# Mutating a nanobody against a muconolactone isomerase domain-containing protein

The target is a muconolactone isomerase domain-containing protein from Actinomycetes.

Target sequence: MRMMLRLQVPAEAGSQAMRAGRIGPLMQDLMKRVQPEAAYFHEQNGMRGASIVFDLESPALMPAIAEPLYQELGATVEFLPVMNMEDMQQALAEVQPDS

Starting nanobody, numbered sequentially along the chain: EVQLLESGGGEVQPGGSLRLSCAASGFTSSIKMMSWYRQAPGKQREWVSTIVIGWGPWYAESVKGRFTISRDNAKNTLYLQMSSLRAEDTAVYYCAAGKEAVARNLTFPEKDMDYWGQGTLVTVKP

Modelled complex:
């Protein structure tokens, strides 16, 4: 299932993790684990954030993905089902009146 | 509105080291990521390494452990420290910068870069 992982890192925890050199390795490990089609890195209200789109094979995998982000960054983590254009075209075909 | 200028290219022996620099000028506050790409003769340009400002570095598998990307915020200068150089590292190295920080399929494609330098040649002797 196409999923967006959205994370946000509190400002102080993020700065501490950056100074300790922990952010890069954590993001590398996350990217290797989920093999995303795209990852966007952004900031809001002075806090580091990322939006990572990937294929989640099972909801049972969610704790292993999220726990390092909680423990190492104090991050908030959300998982959101999403569609690309191809998914949207299929969805529209399912709701079209029959011809 | 952003200019990038590479320097530090040259000739080295196999196993040698070299440091590339990329000085950024102009409206540099717009930059969210900076990258190195390389193009060997007769080949397509390939991604080498990216630093996402505030997040840290990424490396192509072919250079991981041998190359180190870094940035001096005060000087607006990107560096690529290259070590254990091999003949296949011979290429023109390009600095690039993006206004948006995005990765796709574990890489940083050229299409997401907004500014480019002119390149600096690195030659690793056979």
């Amino acid at each position: 299932m196409r999923m967006m992982l959205r994370l946000q890192v509190p400002a102080e925890a993020g700065s501490q993790a950056m100074r300790a050199g922990r952010i890069g390795p954590l993001m590398q490990d996350l990217m290797k684990r989920v093999q995303p089609e795209a990852a966007y890195f952004h900031e809001q209200n002075g806090m580091r954030g990322a939006s990572i789109v990937f294929d989640l094979e099972s909801p049972a995998l969610m704790p292993a993905i999220a726990e390092p982000l909680y423990q190492e960054l104090g991050a908030t983590v959300e998982f959101l089902p999403v569609m690309n254009m191809e998914d949207m075209q299929q969805a529209l075909a399912e709701v079209q009146p029959d011809s | 509105e952003v200019q990038l200028l590479e320097s530090g290219g040259g000739e080295v022996q196999p196993g040698g080291s070299l440091r590339l620099s990329c000085a950024a000028s102009g409206f540099t506050s717009s930059i969210k990521m900076m990258s190195w790409y390389r193009q060997a003769p007769g080949k397509q340009r390939e991604w080498v390494s990216t630093i996402v400002i505030g997040w840290g570095p990424w490396y192509a598998e072919s250079v991981k452990g041998r190359f180190t990307i870094s940035r001096d915020n005060a000087k607006n200068t990107l560096y690529l420290q290259m070590s254990s150089l091999r003949a296949e590292d011979t290429a023109v190295y390009y600095c690039a910068a993006g206004k948006e920080a995005v990765a796709r399929n574990l890489t940083f494609p050229e299409k997401d870069m907004d500014y480019w330098g002119q390149g600096t040649l690195v030659t690793v002797k056979p």

All structures and binding effects described here come from computation, and none has been measured.

1. The binder's Gly54, in CDR2, hydrogen-bonds through its backbone to target Arg48. Its Ala101, in CDR3, rests against target Phe41 and pairs with that residue's backbone. Is predicted binding lower or higher after Gly54Asp + Ala101Ile? Much lower, so the starting design remains the parent. No reliable bound arrangement emerges. A branched side chain may crowd the backbone pairing, but either mutation could be responsible.

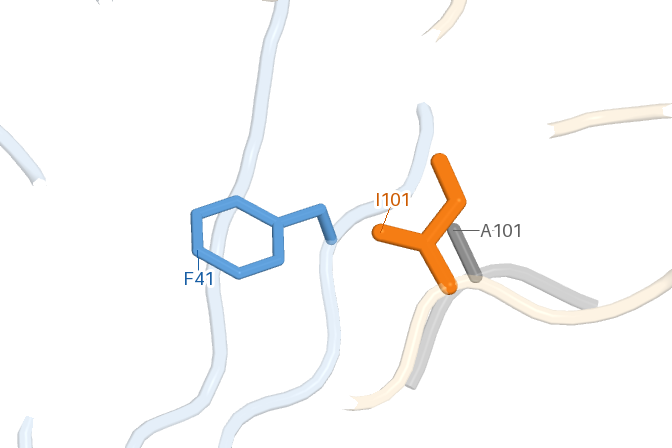
Ala101Ile beside target Phe41, with the old side chain gray, the new one orange and the target blue. These views use one predicted model apiece and draw its polar contacts as dashes; the text follows the consensus of the predictions, so the two can differ.

2. Gly56 in the binder's CDR2 only grazes target Met18. How would Gly56His change the interaction? It is predicted to weaken it, and the mutation is dropped. His56 reaches the target's helical Gly24 and Met27, while binder Trp55 loses target Ala50 and binder Trp58 trades Met27 for Met31. The added ring seems to gain its contacts by displacing its neighbors.

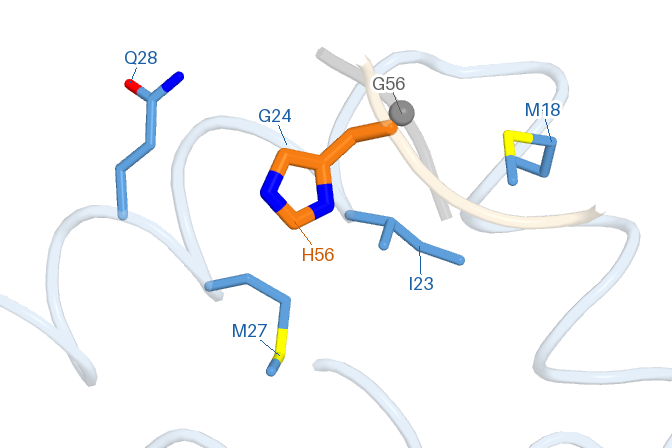
Gly56His with target Met18, Ile23, Gly24, Met27 and Gln28.

3. The binder's Trp58, also in CDR2, bridges Met27 and Gln28 on a target helix and Phe41 on a strand. Which way does the computed affinity move with Trp58Tyr? It stays about where it is, and the parent keeps tryptophan. Tyr58 touches the same residues, which suggests that a smaller aromatic ring is enough here.

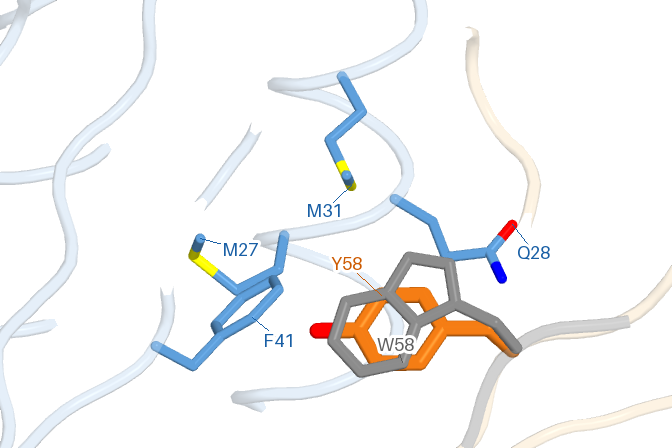
Trp58Tyr with target Met27, Gln28, Met31 and Phe41.

4. Leu106 in the binder's CDR3 lies against target Met31 and Pro36. Does Leu106Gly improve or worsen binding? Neither, as the prediction looks neutral, and the parent is unchanged. Gly106 makes no lasting contact with the target, so the leucine's hydrophobic contacts apparently bring little net benefit.

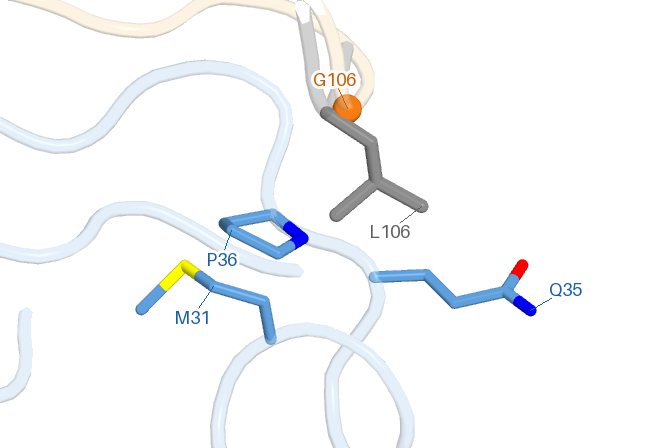
Leu106Gly with target Met31, Gln35 and Pro36.

5. The binder's Trp55 sits between the target's helical Ile23 and Met27 and its strand residues Phe41, Arg48, Gly49 and Ala50. Nearby, binder Trp58 covers Met27, Gln28 and Phe41. Does Trp55Tyr + Trp58Thr push the expected affinity up or down? Far down, and the variant is discarded. The binder can no longer be placed with confidence. Shrinking both side chains probably leaves this largely hydrophobic surface poorly covered, though their effects cannot be separated.

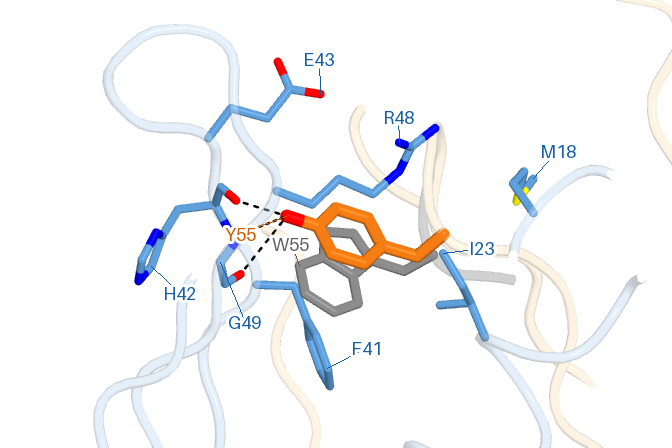
Trp55Tyr with target residues including Ile23, Phe41, Arg48 and Gly49.

6. Suppose Trp55Gln alone replaces the binder's indole ring between target Ile23, Met27 and Phe41. What happens to binding? It is predicted to fall sharply, so Trp55 stays. Again the modelled complex is too uncertain to read. Glutamine is polar and flexible, and likely cannot stand in for a broad, flat ring between helix and sheet.

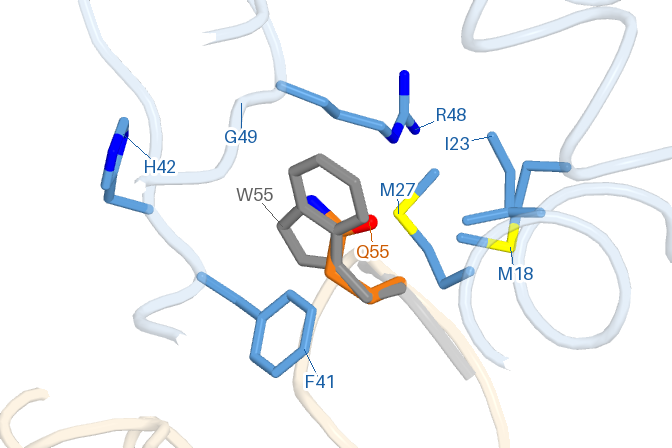
Trp55Gln with target residues including Ile23, Met27, Phe41 and Arg48.

7. Asn105 in the binder's CDR3 forms a backbone-to-backbone hydrogen bond with Glu37, at the start of a target strand. Is predicted binding lower or higher after Asn105Gly? Higher, and this variant becomes the parent. Gly105 bonds instead to the backbone of target Pro36, in the adjoining loop. Glycine allows backbone angles that other residues disfavor, which may help CDR3 follow the target where strand gives way to loop.

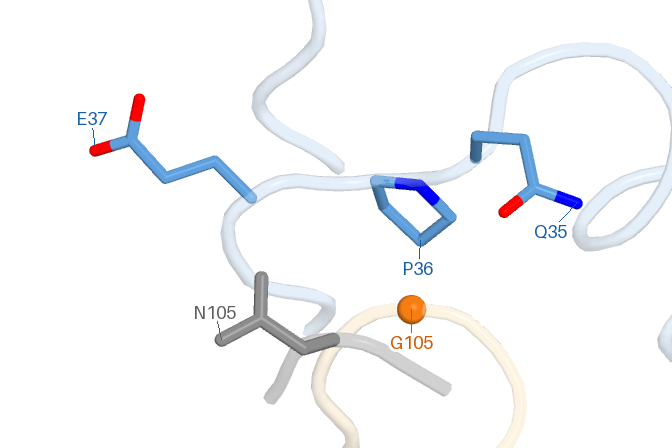
Asn105Gly with target Gln35, Pro36 and Glu37.

8. In this parent, binder Leu106 touches target Met31, Lys32 and Gln35. How would Leu106Asp change the interaction? It is predicted to strengthen it, and the mutation is carried forward. Asp106 keeps those contacts and adds a hydrogen bond to Gln35. Elsewhere, the backbone of binder Tyr59 bonds to target Gln28, and the binder's framework Glu61 forms a salt bridge with Lys32. Since removing the leucine earlier cost little, the gain plausibly comes from these polar interactions and from placing a negative charge near a lysine.

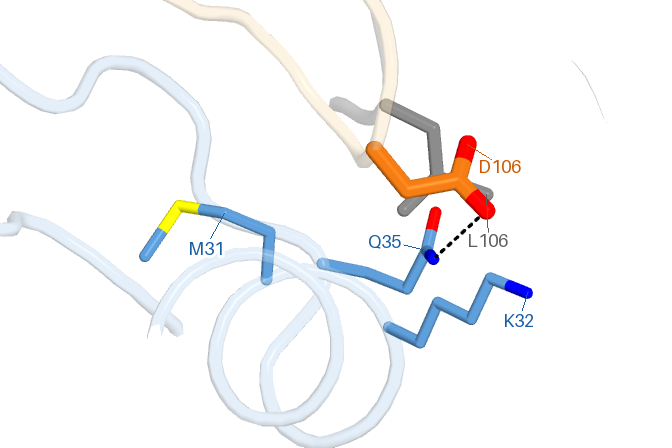
Leu106Asp with target Met31, Lys32 and Gln35.

9. Tyr59 in the binder's CDR2 now holds target Gln28 through a backbone hydrogen bond. Which way does the computed affinity move with Tyr59Gln? Essentially nowhere, and the parent stands. Gln59 makes the same bond, presumably because a main-chain contact does not need the tyrosine ring.

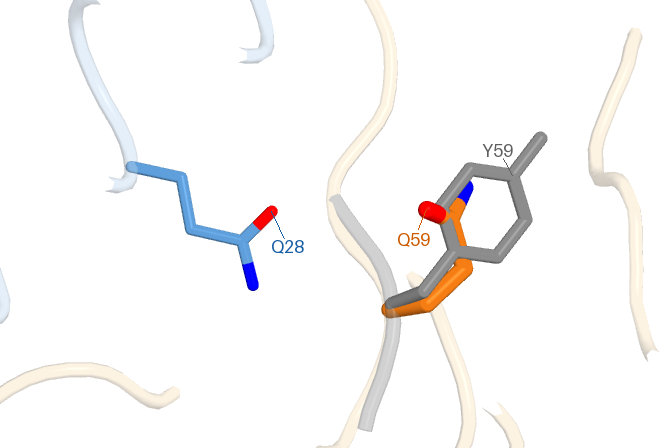
Tyr59Gln with target Gln28.

10. Binder Gly54 still bonds through its backbone to target Arg48, and binder Ala101 both touches and pairs with target Phe41. Does Gly54Leu + Ala101Ser improve or worsen predicted binding? It worsens it, and neither mutation is kept. Both backbone bonds survive. Leu54 reaches target Glu43, binder Arg104 reaches target Ala38, and Ser101 exchanges alanine's packing for another hydrogen bond to the Phe41 backbone. These additions do not explain the decline, which may reflect losing either a snug methyl group or glycine's flexibility.

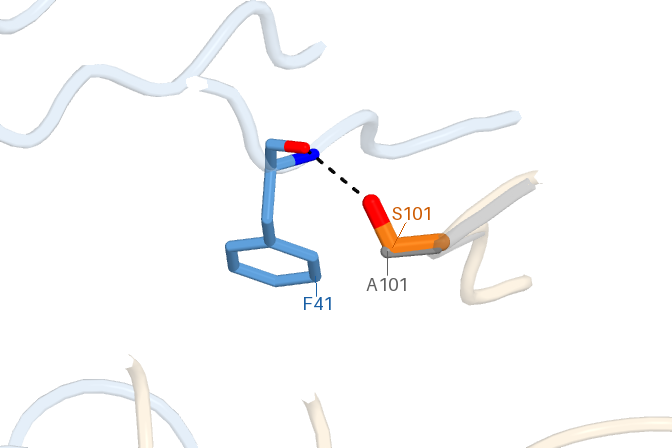
Ala101Ser with target Phe41.

11. The binder's Trp55 spans target Ile23, Met27, Phe41, Arg48, Gly49 and Ala50. Does Trp55Met push the expected affinity up or down? Down, so tryptophan is retained. Met55 misses Gly49 and Ala50 but keeps the rest, and binder Phe108 comes into contact with Phe41. A slim hydrophobic chain seems to fill this site in part, preserving a defined complex where glutamine, in an earlier parent, did not.

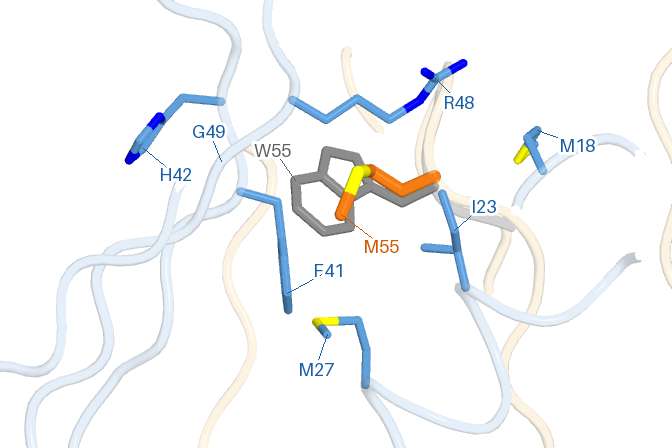
Trp55Met with target residues including Ile23, Met27, Phe41, Arg48 and Gly49.

12. Suppose Tyr59Asn is introduced where the binder's backbone bonds to target Gln28. What happens to binding? It is predicted to hold steady, and the parent keeps Tyr59. The bond persists with the short, polar asparagine, again suggesting that the side chain matters little.

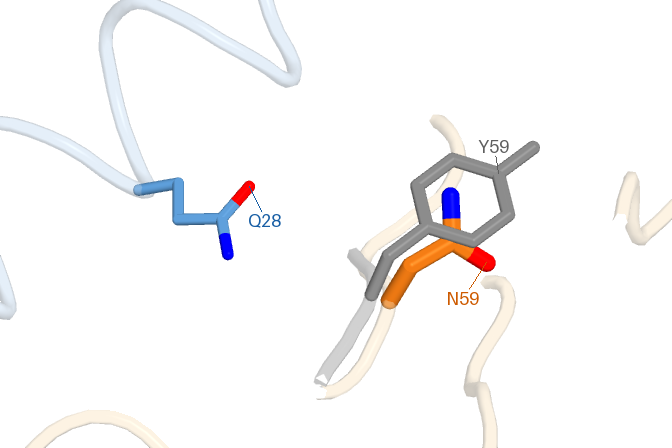
Tyr59Asn with target Gln28.

13. Binder Trp58 contacts target Met27, Gln28 and Phe41, while Ala103 in CDR3 only pairs with the backbone of target Ala39. Is predicted binding lower or higher after Trp58Phe + Ala103Ile? Higher, and both mutations enter the parent. Phe58 keeps the tryptophan's partners. Ile103 retains the backbone bond and now nestles against target Met31, Ala39 and Phe41, while binder Arg104 meets target Ala38. Better hydrophobic filling between helix and strand is a likely reason, although neither mutation is tested alone.

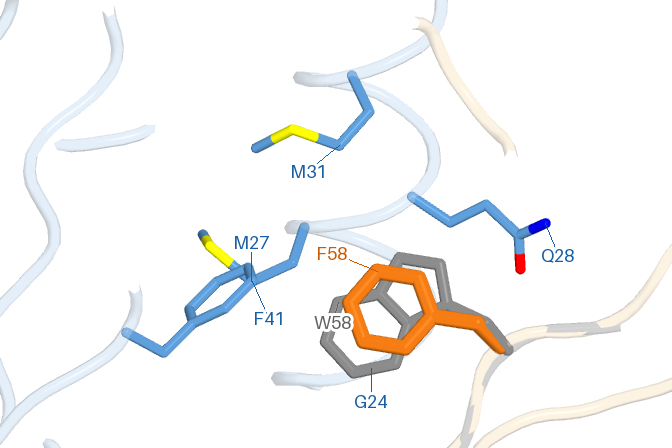
Trp58Phe with target Gly24, Met27, Gln28, Met31 and Phe41.

14. In the new parent, binder Tyr59 still makes its backbone bond to target Gln28. How would Tyr59His change the interaction? By the prediction, it likely would not, and it is not adopted. Histidine preserves the bond just as glutamine and asparagine do, as expected of a position that works through its main chain.

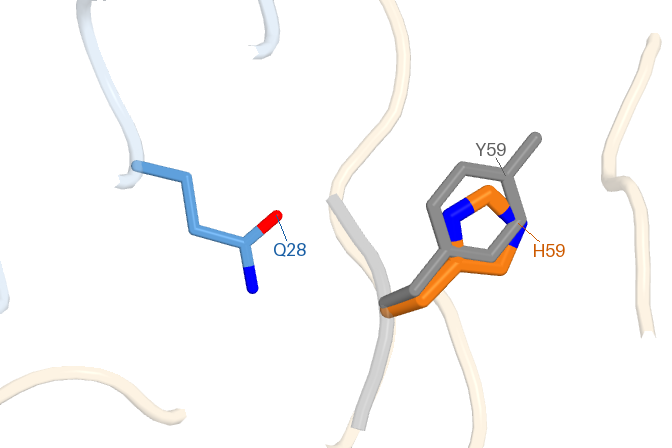
Tyr59His with target Gln28.

15. The binder's Phe58 lies against target Met27, Gln28 and Phe41, and its CDR3 Val102 against target Tyr40. Which way does the computed affinity move with Phe58Leu + Val102Glu? Steeply downward, and the parent is retained. There is no dependable structure to inspect. Losing the flat ring, setting a charge against Tyr40, or both could account for the drop.

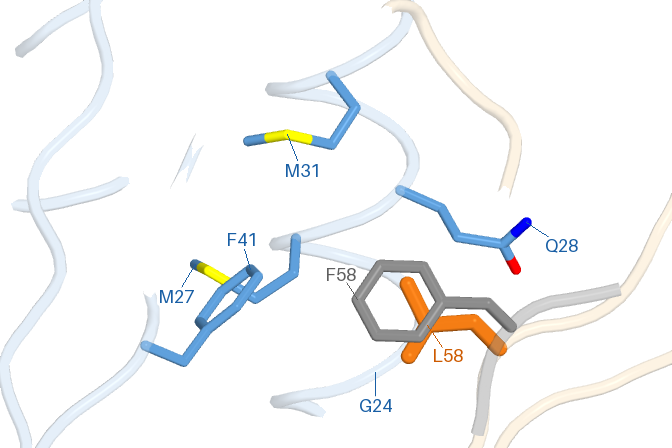
Phe58Leu with target Gly24, Met27, Gln28, Met31 and Phe41.

16. Glu100 in the binder's CDR3 also touches target Tyr40, while binder Phe58 spans Met27, Gln28 and Phe41. Does Phe58Glu + Glu100Met improve or worsen predicted binding? It worsens it greatly, and the variant is set aside. Met100 still touches Tyr40. Glu58 stays against Gln28 and bonds to its backbone, but leaves Met27 and Phe41. Binder Pro57 takes over from Tyr59 in bonding to Gln28, binder Trp55 loses a backbone bond that the parent makes to target Gly24, and binder Asp106 leaves Met31. A charge on this hydrophobic patch probably unsettles CDR2, though Met100 may share the blame.

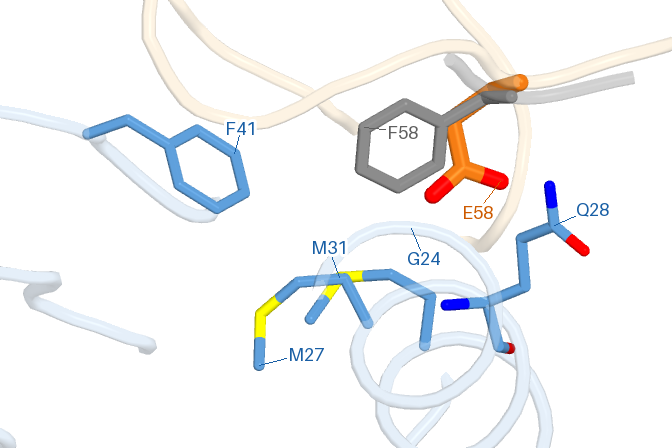
Phe58Glu with target Gly24, Met27, Gln28, Met31 and Phe41.

17. Binder Tyr59 bonds to target Gln28, and binder Ala101 sits against target Phe41 with their backbones paired. Does Tyr59His + Ala101Trp push the expected affinity up or down? A long way down, so the parent stays. Both backbone bonds remain, and Trp101 touches target His42 as well as Phe41. Because Tyr59His alone is neutral in this parent, Ala101Trp is the likely cause. The contacts do not show why, but a bulky ring may strain the close strand pairing.

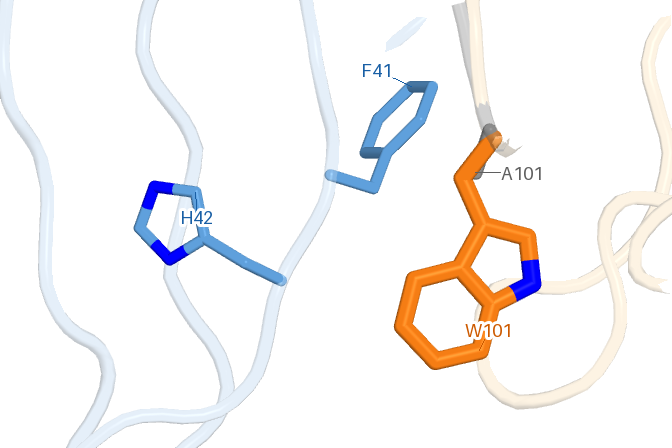
Ala101Trp with target Phe41 and His42.

18. The binder's Ala101 touches target Phe41, and its Ile103 fits against target Met31, Ala39 and Phe41. What happens to binding if Ala101Gln + Ile103Leu is introduced? It is predicted to decrease greatly, and neither mutation is kept. The strand pairing holds and Gln101 still touches Phe41, but Leu103 no longer does. Binder Trp55 loses its bond to target Gly24, and binder Arg104 parts from target Ala38. Extra bulk at 101, altered branching at 103, or both may shift how the binder sits.

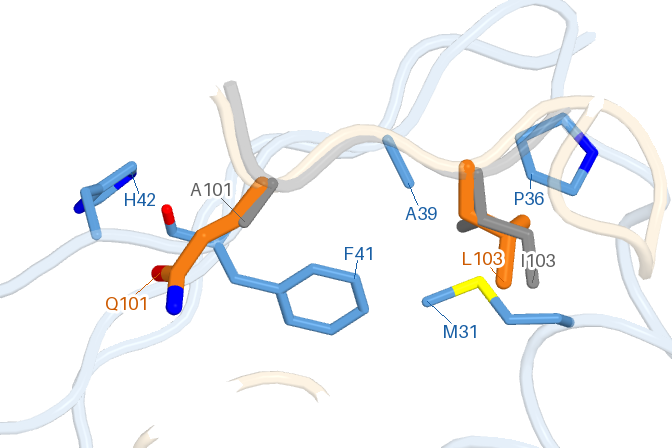
Ala101Gln + Ile103Leu with target Met31, Pro36, Ala39, Phe41 and His42.

The best design is variant 13, which carries Trp58Phe + Ala103Ile + Asn105Gly + Leu106Asp. It is predicted to bind far better than the starting nanobody, and its interface is modelled with confidence.

Final sequence: EVQLLESGGGEVQPGGSLRLSCAASGFTSSIKMMSWYRQAPGKQREWVSTIVIGWGPFYAESVKGRFTISRDNAKNTLYLQMSSLRAEDTAVYYCAAGKEAVIRGDTFPEKDMDYWGQGTLVTVKP

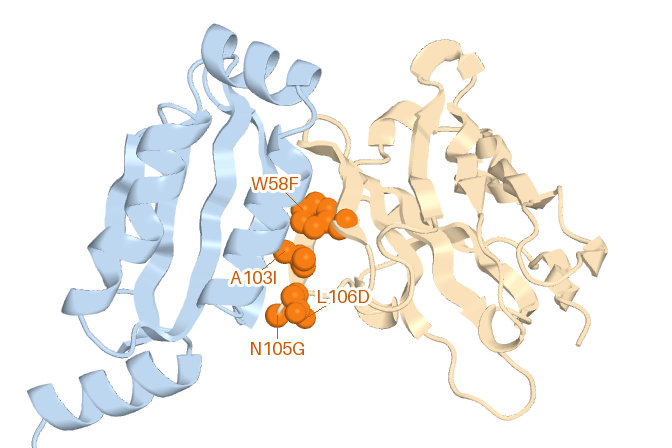
The final complex, with the target pale blue, the binder pale orange and the side chains that differ from the start as orange spheres.

Against this target, the predictions favor a CDR2 that covers the surface around Met27 and Phe41 with aromatic rings. Binder position 55 does best with tryptophan, while 58 accepts tryptophan, tyrosine or phenylalanine. Position 59 contributes its backbone and tolerates every replacement tried alone.

In CDR3, they favor backbone pairing with target Ala39 and Phe41, with a small alanine at binder position 101. Isoleucine at 103, introduced together with Phe58, reaches across to target Met31, and Val102 lies against target Tyr40. Glycine at 105 and aspartate at 106 suit the target's loop and the nearby Lys32.

The predictions argue against shrinking binder Trp55, putting histidine in place of Gly56, or adding bulk at 101. Variants that remove the ring at 58, replace Gly54 or put a charge at 102 also fare worse, though each carries a second mutation. Extra contacts alone are a poor guide, especially when they disturb residues that already fit.